# Tuning a minibinder against an ArsR family regulator

The starting design was a 93-residue helical minibinder, modelled with its second and third helices and their connecting loop against a DNA-binding ArsR family transcriptional regulator from Actinomycetes.

Target sequence: MSGKEYPVPAADDIRLTDILRALSDPGRVKMLEVLSDGEYHPCSVDAFGLNVSKSTLSHHFKTMREAGLTTVRIQGRNFDVRLRKAELDERFPGLIDALTSTNAVADLHRPKDAADTNDA

Starting design: PSSVEYYEERAYRGIVAELAREPNPSSKKDALDAIVDFIMENFGEDPEVWELYKKYYDKLEARKVKNGEDILRFIREFARALGRLLEEQERRQ

Predicted starting complex, target first:
């Protein structure tokens, strides 16, 4: 069954500063880690391992799509999202790899203060 | 009208507007395409809306559809379910 992909900003219209703004949130960087394999993932809290409301997740997806980072596919009953990895690697070589590197992932999980207050 | 009925009517009209882009819509595919287009334009990647879509996709696949009236009836059913979801989302915010 063929999938349907929705229009996204042309690759040449993707702006670096829009990407940086979209990724200035720890949750969205975590989503980038999951999406970095370039494969389609379900649009669900479980698929992204986030402890956020579904409305917050929806806002995260919209922010990433509008920045040109992601595209979606509807295939039968399934709605999935992927990173536009090939396009982003062509436009900004090395950017995605740097943001999802072992060191970047380790930094993302560093406690900002003496206590980690994000329990829920 | 109740807020559910308000959301239902807006959703129904929006989906029918998408459906009208087809010259003679009568198939399950026509209904689903219209619903998908409507969801993407108004809700994007909202996981609760897409979970609802998945449920109603299964309902439509199991249903006998003969003509355009059948798909309009189905679209009304989905729109009402969406109206209930949107009211619930509003109450939680």
């Amino acid at each position: 069954m063929s999938g349907k992909e929705y229009p996204v900003p042309a690759a040449d219209d993707i702006r670096l500063t829009d990407i940086l703004r979209a990724l200035s949130d720890p949750g969205r960087v975590k989503m980038l880690e999951v999406l970095s394999d370039g494969e389609y993932h379900p649009c669900s809290v479980d698929a992204f391992g986030l402890n956020v409301s579904k409305s917050t997740l929806s806002h995260h997806f919209k922010t990433m799509r509008e920045a040109g980072l992601t595209t979606v596919r509807i295939q039968g009953r399934n709605f999935d999202v992927r990173l536009r990895k090939a396009e982003l690697d062509e436009r900004f070589p090395g950017l995605i790899d740097a943001l999802t590197s072992t060191n970047a992932v380790a930094d993302l999980h560093r406690p900002k203060d003496a206590a980690d207050t994000n329990d829920a | 009208p109740s807020s559910v009925e308000y959301y239902e009517e807006r959703a129904y009209r929006g989906i029918v507007a998408e459906l009208a882009r087809e010259p003679n819509p009568s198939s399950k595919k026509d209904a689903l395409d219209a619903i998908v287009d409507f969801i993407m334009e108004n809700f994007g990647e909202d996981p609760e809306v897409w979970e609802l879509y998945k449920k109603y996709y299964d309902k439509l696949e199991a249903r006998k559809v003969k003509n355009g009236e059948d798909i309009l009836r189905f679209i009304r059913e989905f729109a009402r379910a969406l109206g209930r979801l949107l009211e619930e989302q509003e109450r939680r915010q």

Binder helix 2 lay against target K4, Y6 and nearby strand residues. From the loop, binder E45 formed a salt bridge with target R65. Helix 3 ran from target K54 and S58, past I74 and F79, to R77. All structures and binding effects here are computed estimates that only experiments could confirm.

## 1. D37P and Y53A

The calculation strongly disfavored D37P with Y53A, and found no reliable binding arrangement. Binder D37 had made a salt bridge to target K4 and hydrogen bonded to Y6, while binder Y53 had rested against target R77. Proline may also have distorted helix 2, but either change could have been responsible.

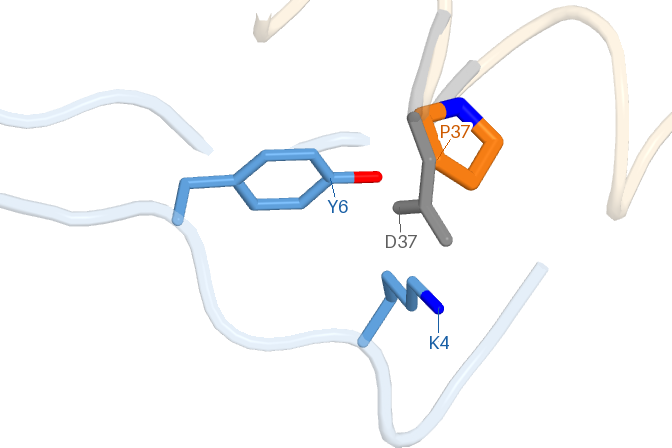
D37P beside target K4 and Y6, with the old side chain gray, the new one orange and target residues blue. In every panel, a dashed line is a polar contact in that particular model; the text counts only contacts that most of the models share.

## 2. F43Y and E45K

Predicted affinity was far lower with F43Y and E45K, and the binder's placement became uncertain. Binder F43 had only grazed target S58. Reversing the charge of binder E45 beside target R65 seemed the likelier cause, though it was not tested alone.

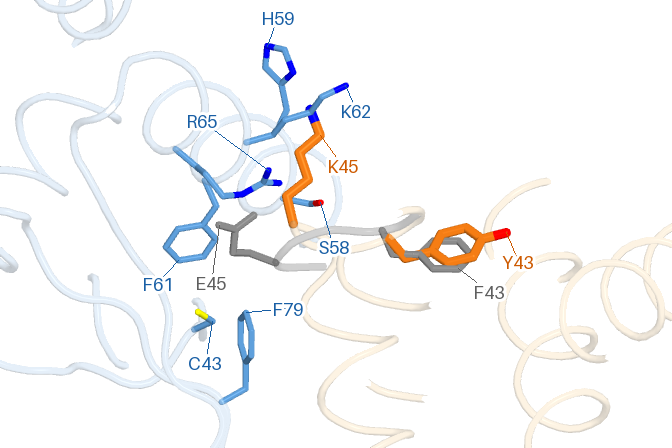
E45K and F43Y laid onto the earlier pose, near target S58, F61 and R65.

## 3. G44L and K54W

Together, G44L and K54W were heavily disfavored, leaving no dependable complex. Leucine may have strained a binder loop suited to glycine, or tryptophan may have crowded target R77, which binder K54 had touched.

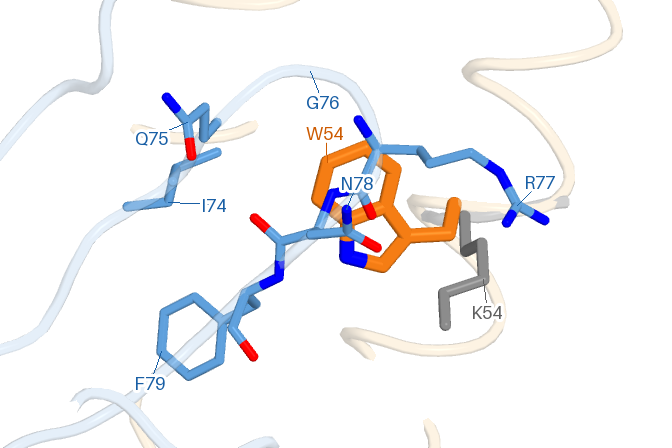
K54W laid onto the earlier pose, near target G76, R77 and N78.

## 4. V36L and Y53E

Combining V36L with Y53E lowered predicted affinity sharply. Binder V36 had nestled against target Y6 and I74, and binder Y53 against target R77. Without a trustworthy structure, added bulk on helix 2 and the lost ring on helix 3 both remained possible causes.

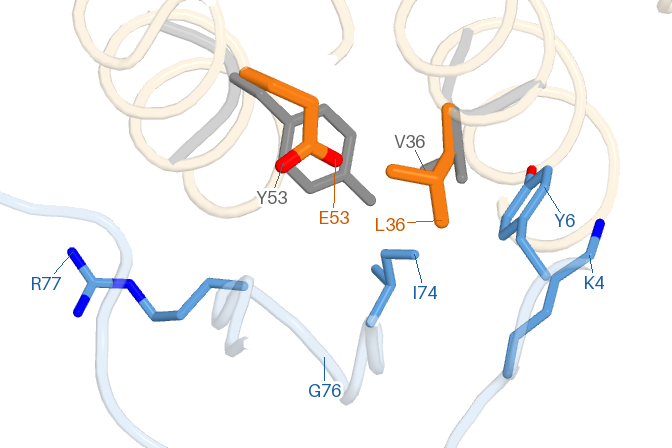
V36L and Y53E laid onto the earlier pose, near target Y6, I74 and R77.

## 5. E45N and Q93R

The variant carrying E45N and Q93R was strongly disfavored and could not be placed reliably. The binder's terminal Q93 had no steady target contact, so suspicion fell on position 45. Asparagine is shorter than glutamate and cannot form the salt bridge to target R65.

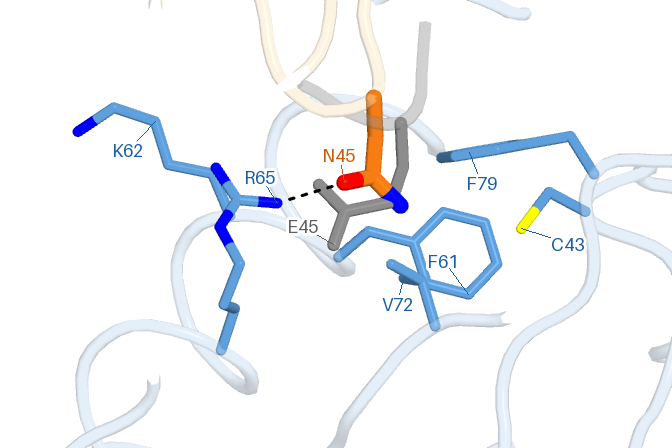
E45N among target F61, R65, V72 and F79.

## 6. F43N

With F43N, predicted affinity was lower. Both side chains merely brushed target S58, so direct contacts did not explain the result. Phenylalanine may have helped support the end of binder helix 2.

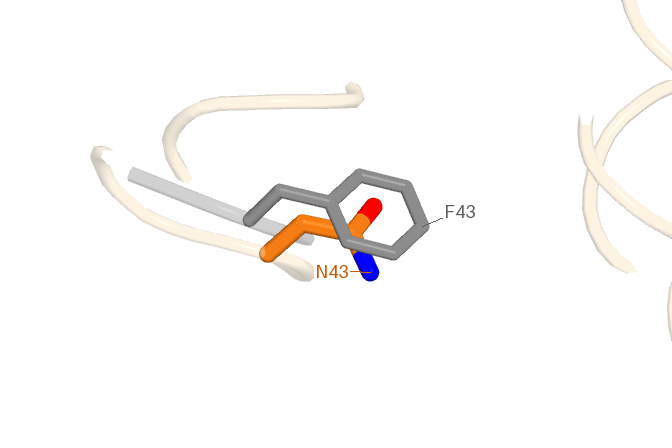
F43N, with no target residue close enough to be drawn.

## 7. P47V

P47V gave much higher predicted affinity and became the best design so far. Near the start of binder helix 3, proline had touched target K54 and S58. Valine kept those contacts, reached target L57 and F61, and added a backbone hydrogen bond to S58. The gain plausibly came from fuller hydrophobic packing and a backbone NH, which proline lacks.

Contacts also shifted elsewhere. Binder D33 and G44 gained backbone hydrogen bonds to target K4 and Y6, respectively, while binder V36 and D37 lost their hold on Y6.

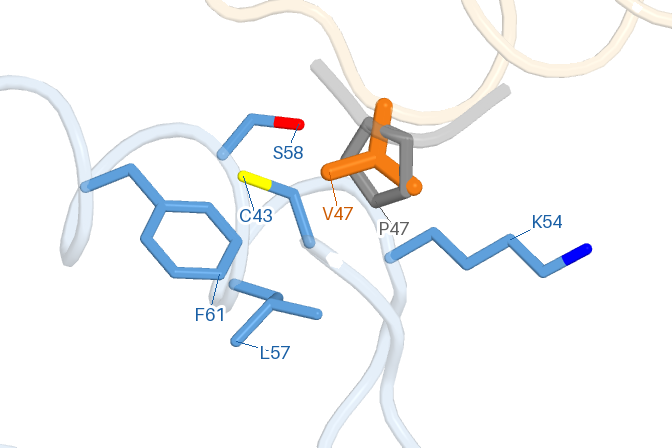
P47V beside target K54, L57, S58 and F61.

## 8. D33H

Adding D33H to the P47V design left predicted affinity about the same, and it was not kept. On binder helix 2, aspartate had touched target M1 and made the backbone hydrogen bond to K4. Histidine only skimmed K4, suggesting that those contacts contributed little.

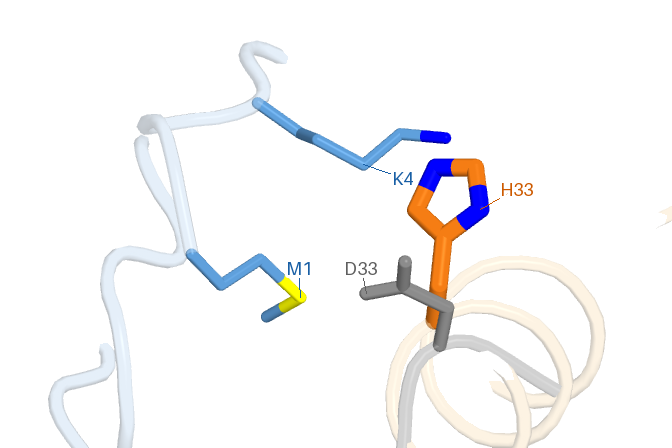
D33H near target M1 and K4.

## 9. D33W and Y57Q

The pairing of D33W and Y57Q was strongly disfavored, with no credible bound structure. Binder Y57 had lain against target G76 and R77. Losing that ring may have hurt, although the tolerance of histidine at binder position 33 did not guarantee room for tryptophan.

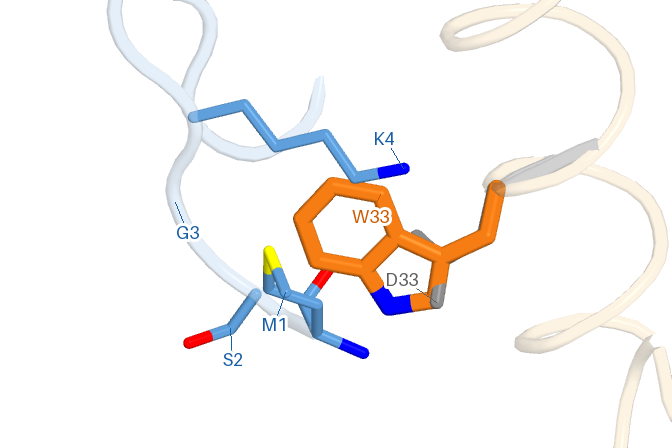
D33W laid onto the earlier pose, near target M1 through K4.

## 10. V47T

Predicted affinity fell steeply with V47T. Threonine resembles valine in shape and still touched target L57 and F61, while adding hydrogen bonds to S58 and the backbone of target K54. Those bonds apparently did not repay the cost of replacing a methyl group with a hydroxyl that must shed water on binding.

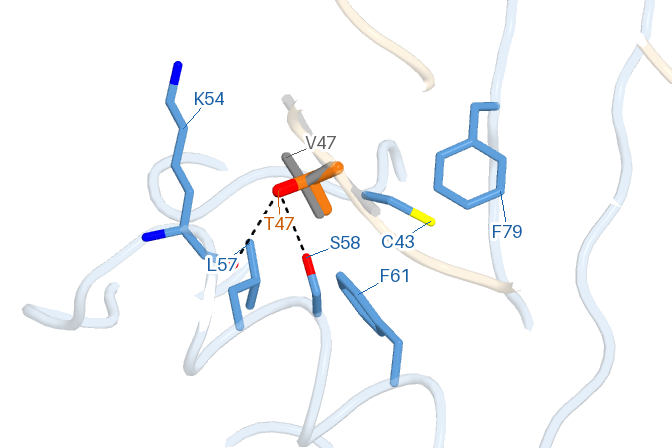
V47T beside target K54, L57, S58 and F61.

## 11. K54D and Y57D

Introducing K54D and Y57D made predicted affinity far lower, and no reliable complex emerged. Both original helix 3 residues had leaned against target R77. Aspartates might be expected to attract arginine, but they offer much less surface for packing.

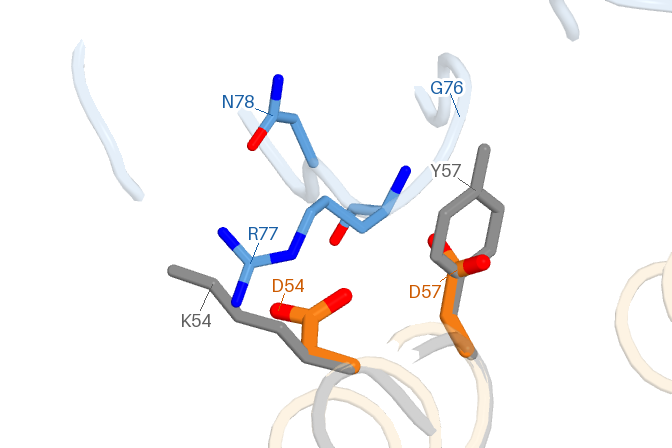
K54D and Y57D laid onto the earlier pose, near target G76, R77 and N78.

## 12. K54D

On its own, K54D was also strongly disfavored, so the tyrosine change was not needed to unsettle the modelled complex. Binder K54 had contacted target R77 despite their shared positive charge. Its long, flexible chain and compatibility with a helix may have mattered more than the repulsion, since aspartate is short and a poor helix former.

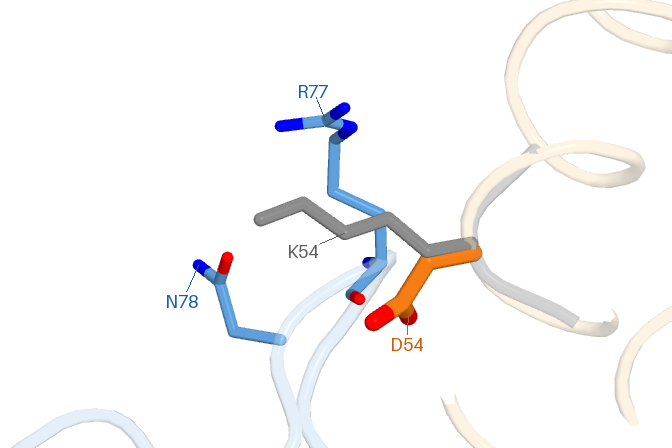
K54D laid onto the earlier pose, near target R77 and N78.

## 13. M40R and W50M

The calculation favored M40R with W50M, and both joined P47V in the best design so far. Binder M40 had touched target K4, Y6 and I74. Arginine retained the Y6 contact and hydrogen bonded to the backbone of target E5, despite lying near positive K4.

On helix 3, binder W50 had contacted target Y6, I74 and F79, with a hydrogen bond to Y6. Methionine settled against target C43 and F79 instead, and binder Y53 gained contacts with target R77 and F79. This variant alone could not apportion the credit.

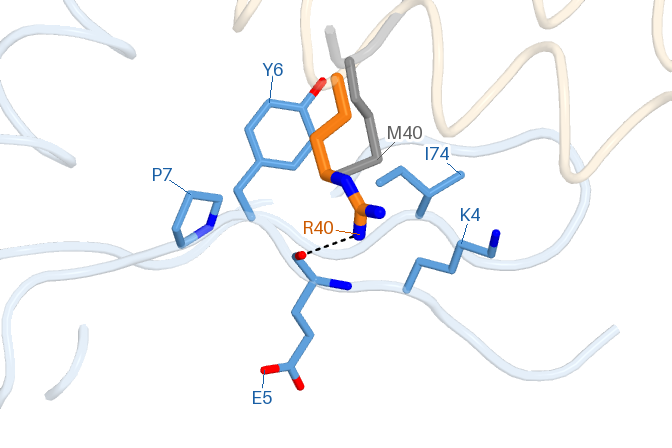
M40R beside target K4, E5 and Y6.

## 14. M50W

Restoring tryptophan through M50W lowered predicted affinity. The ring recovered its contacts with target Y6 and I74, but binder R40 lost its hydrogen bond to target E5. Methionine was therefore preferred alongside R40, perhaps because it left the arginine room near Y6.

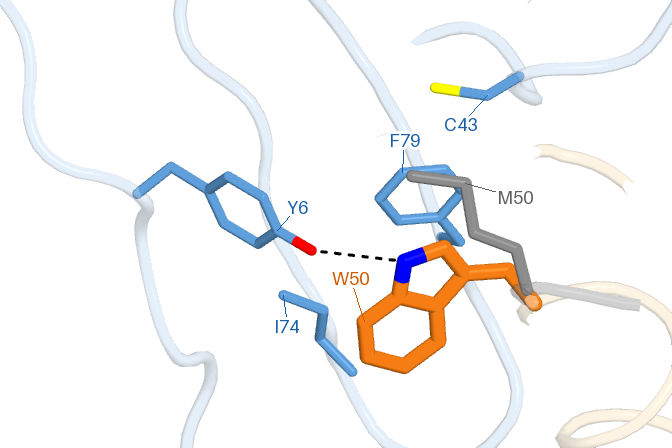
M50W among target Y6, C43, I74 and F79.

## 15. K29E

K29E made no appreciable difference to predicted affinity and was not carried forward. Either residue on binder helix 2 touched target M1, suggesting that charge mattered little at this edge.

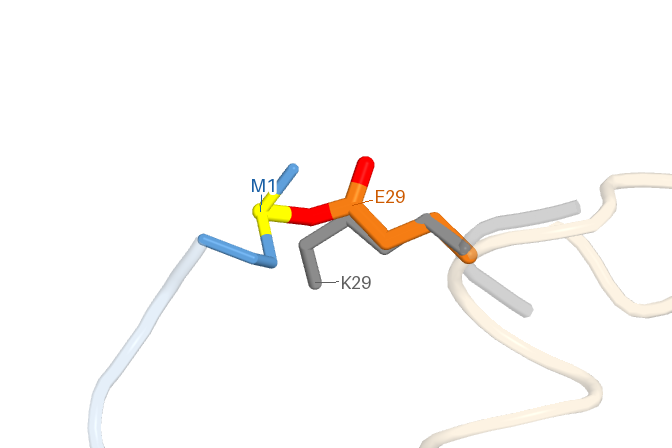
K29E beside target M1.

## 16. E90A

The calculation was essentially indifferent to E90A, so the binder kept E90. Neither side chain at this helix 4 position made steady contact with the target.

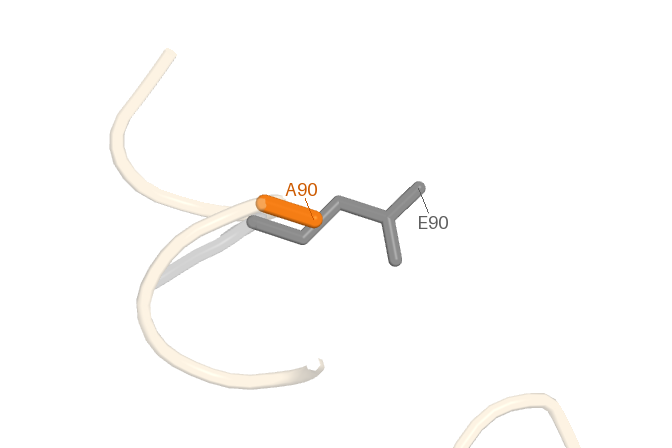
E90A, with no target residue near enough to be drawn.

## 17. V47S

V47S brought a large drop in predicted affinity. Serine hydrogen bonded to target S58 and the backbone of target K54, but gave up valine's packing, including against L57 and F61. As with threonine, polar bonds seemed a poor substitute for a nonpolar side chain.

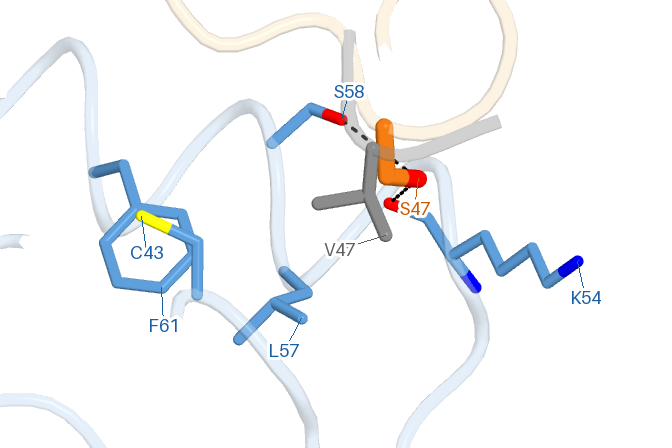
V47S beside target K54, L57, S58 and F61.

## 18. D33E and G44W

Making D33E and G44W together was disfavored. Binder residue 33 exchanged its salt bridge with target K4 for contact with M1. In the binder loop, tryptophan reached target Y6, P7 and R65 but lost glycine's backbone hydrogen bond to Y6. Either loss could have outweighed the added packing.

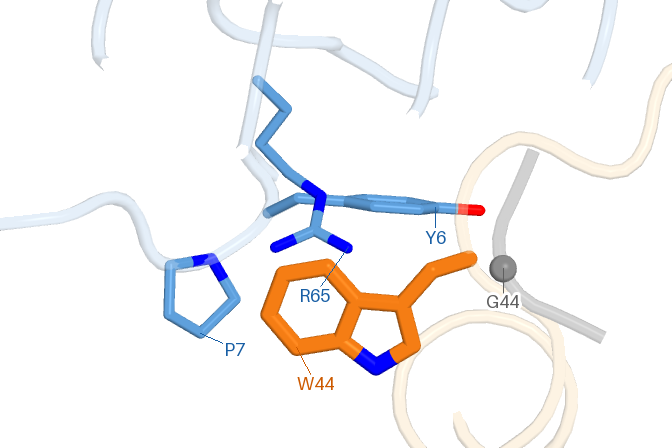
G44W beside target Y6, P7 and R65.

## 19. M50Y

Predicted affinity was lower with M50Y. Tyrosine preserved the contacts with target C43 and F79 and added packing and a hydrogen bond with Y6. Yet binder R40 again lost its bond to target E5, supporting the idea that an aromatic ring here interfered with the arginine.

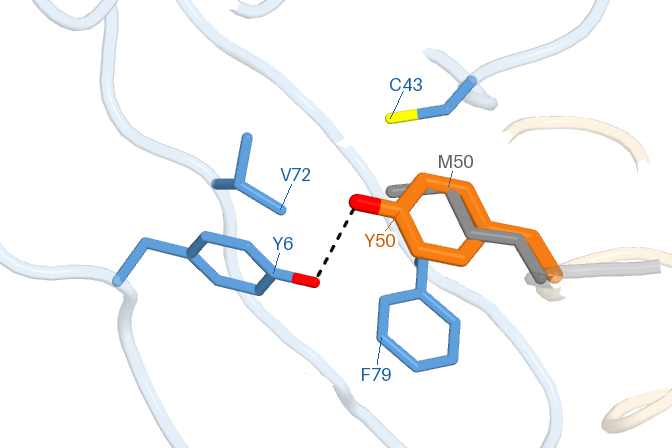
M50Y among target Y6, C43, V72 and F79.

## The best design and what the predictions favor

The best design overall carried M40R, P47V and W50M. Its predicted affinity was far higher than that of the starting design, and its interface was modelled with confidence.

Final design: PSSVEYYEERAYRGIVAELAREPNPSSKKDALDAIVDFIRENFGEDVEVMELYKKYYDKLEARKVKNGEDILRFIREFARALGRLLEEQERRQ

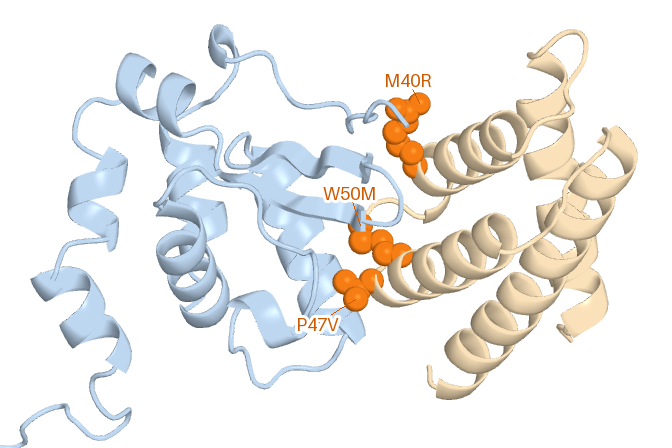
The whole final complex, with the target pale blue, the binder pale orange and side chains that differ from the start as orange spheres.

The predictions most clearly favor a compact, nonpolar side chain at binder position 47, where valine met target L57 and F61. They also favor flexible methionine at binder position 50, against target C43 and F79, paired with binder R40 reaching the backbone of target E5. Binder K54 is preferred over aspartate beside target R77, and binder F43 over asparagine.

Less direct evidence, from paired changes, supports keeping binder G44 in the loop, acidic D37 and E45 facing target K4 and R65, and binder aromatics Y53 and Y57 around target R77. Binder positions 29 and 90 appear more forgiving.

The predictions argue against small polar residues at binder position 47, aromatic rings at 50 alongside R40, and choosing aspartate at 54 on charge alone. At this surface, they favor a good side-chain fit over simply adding hydrogen bonds.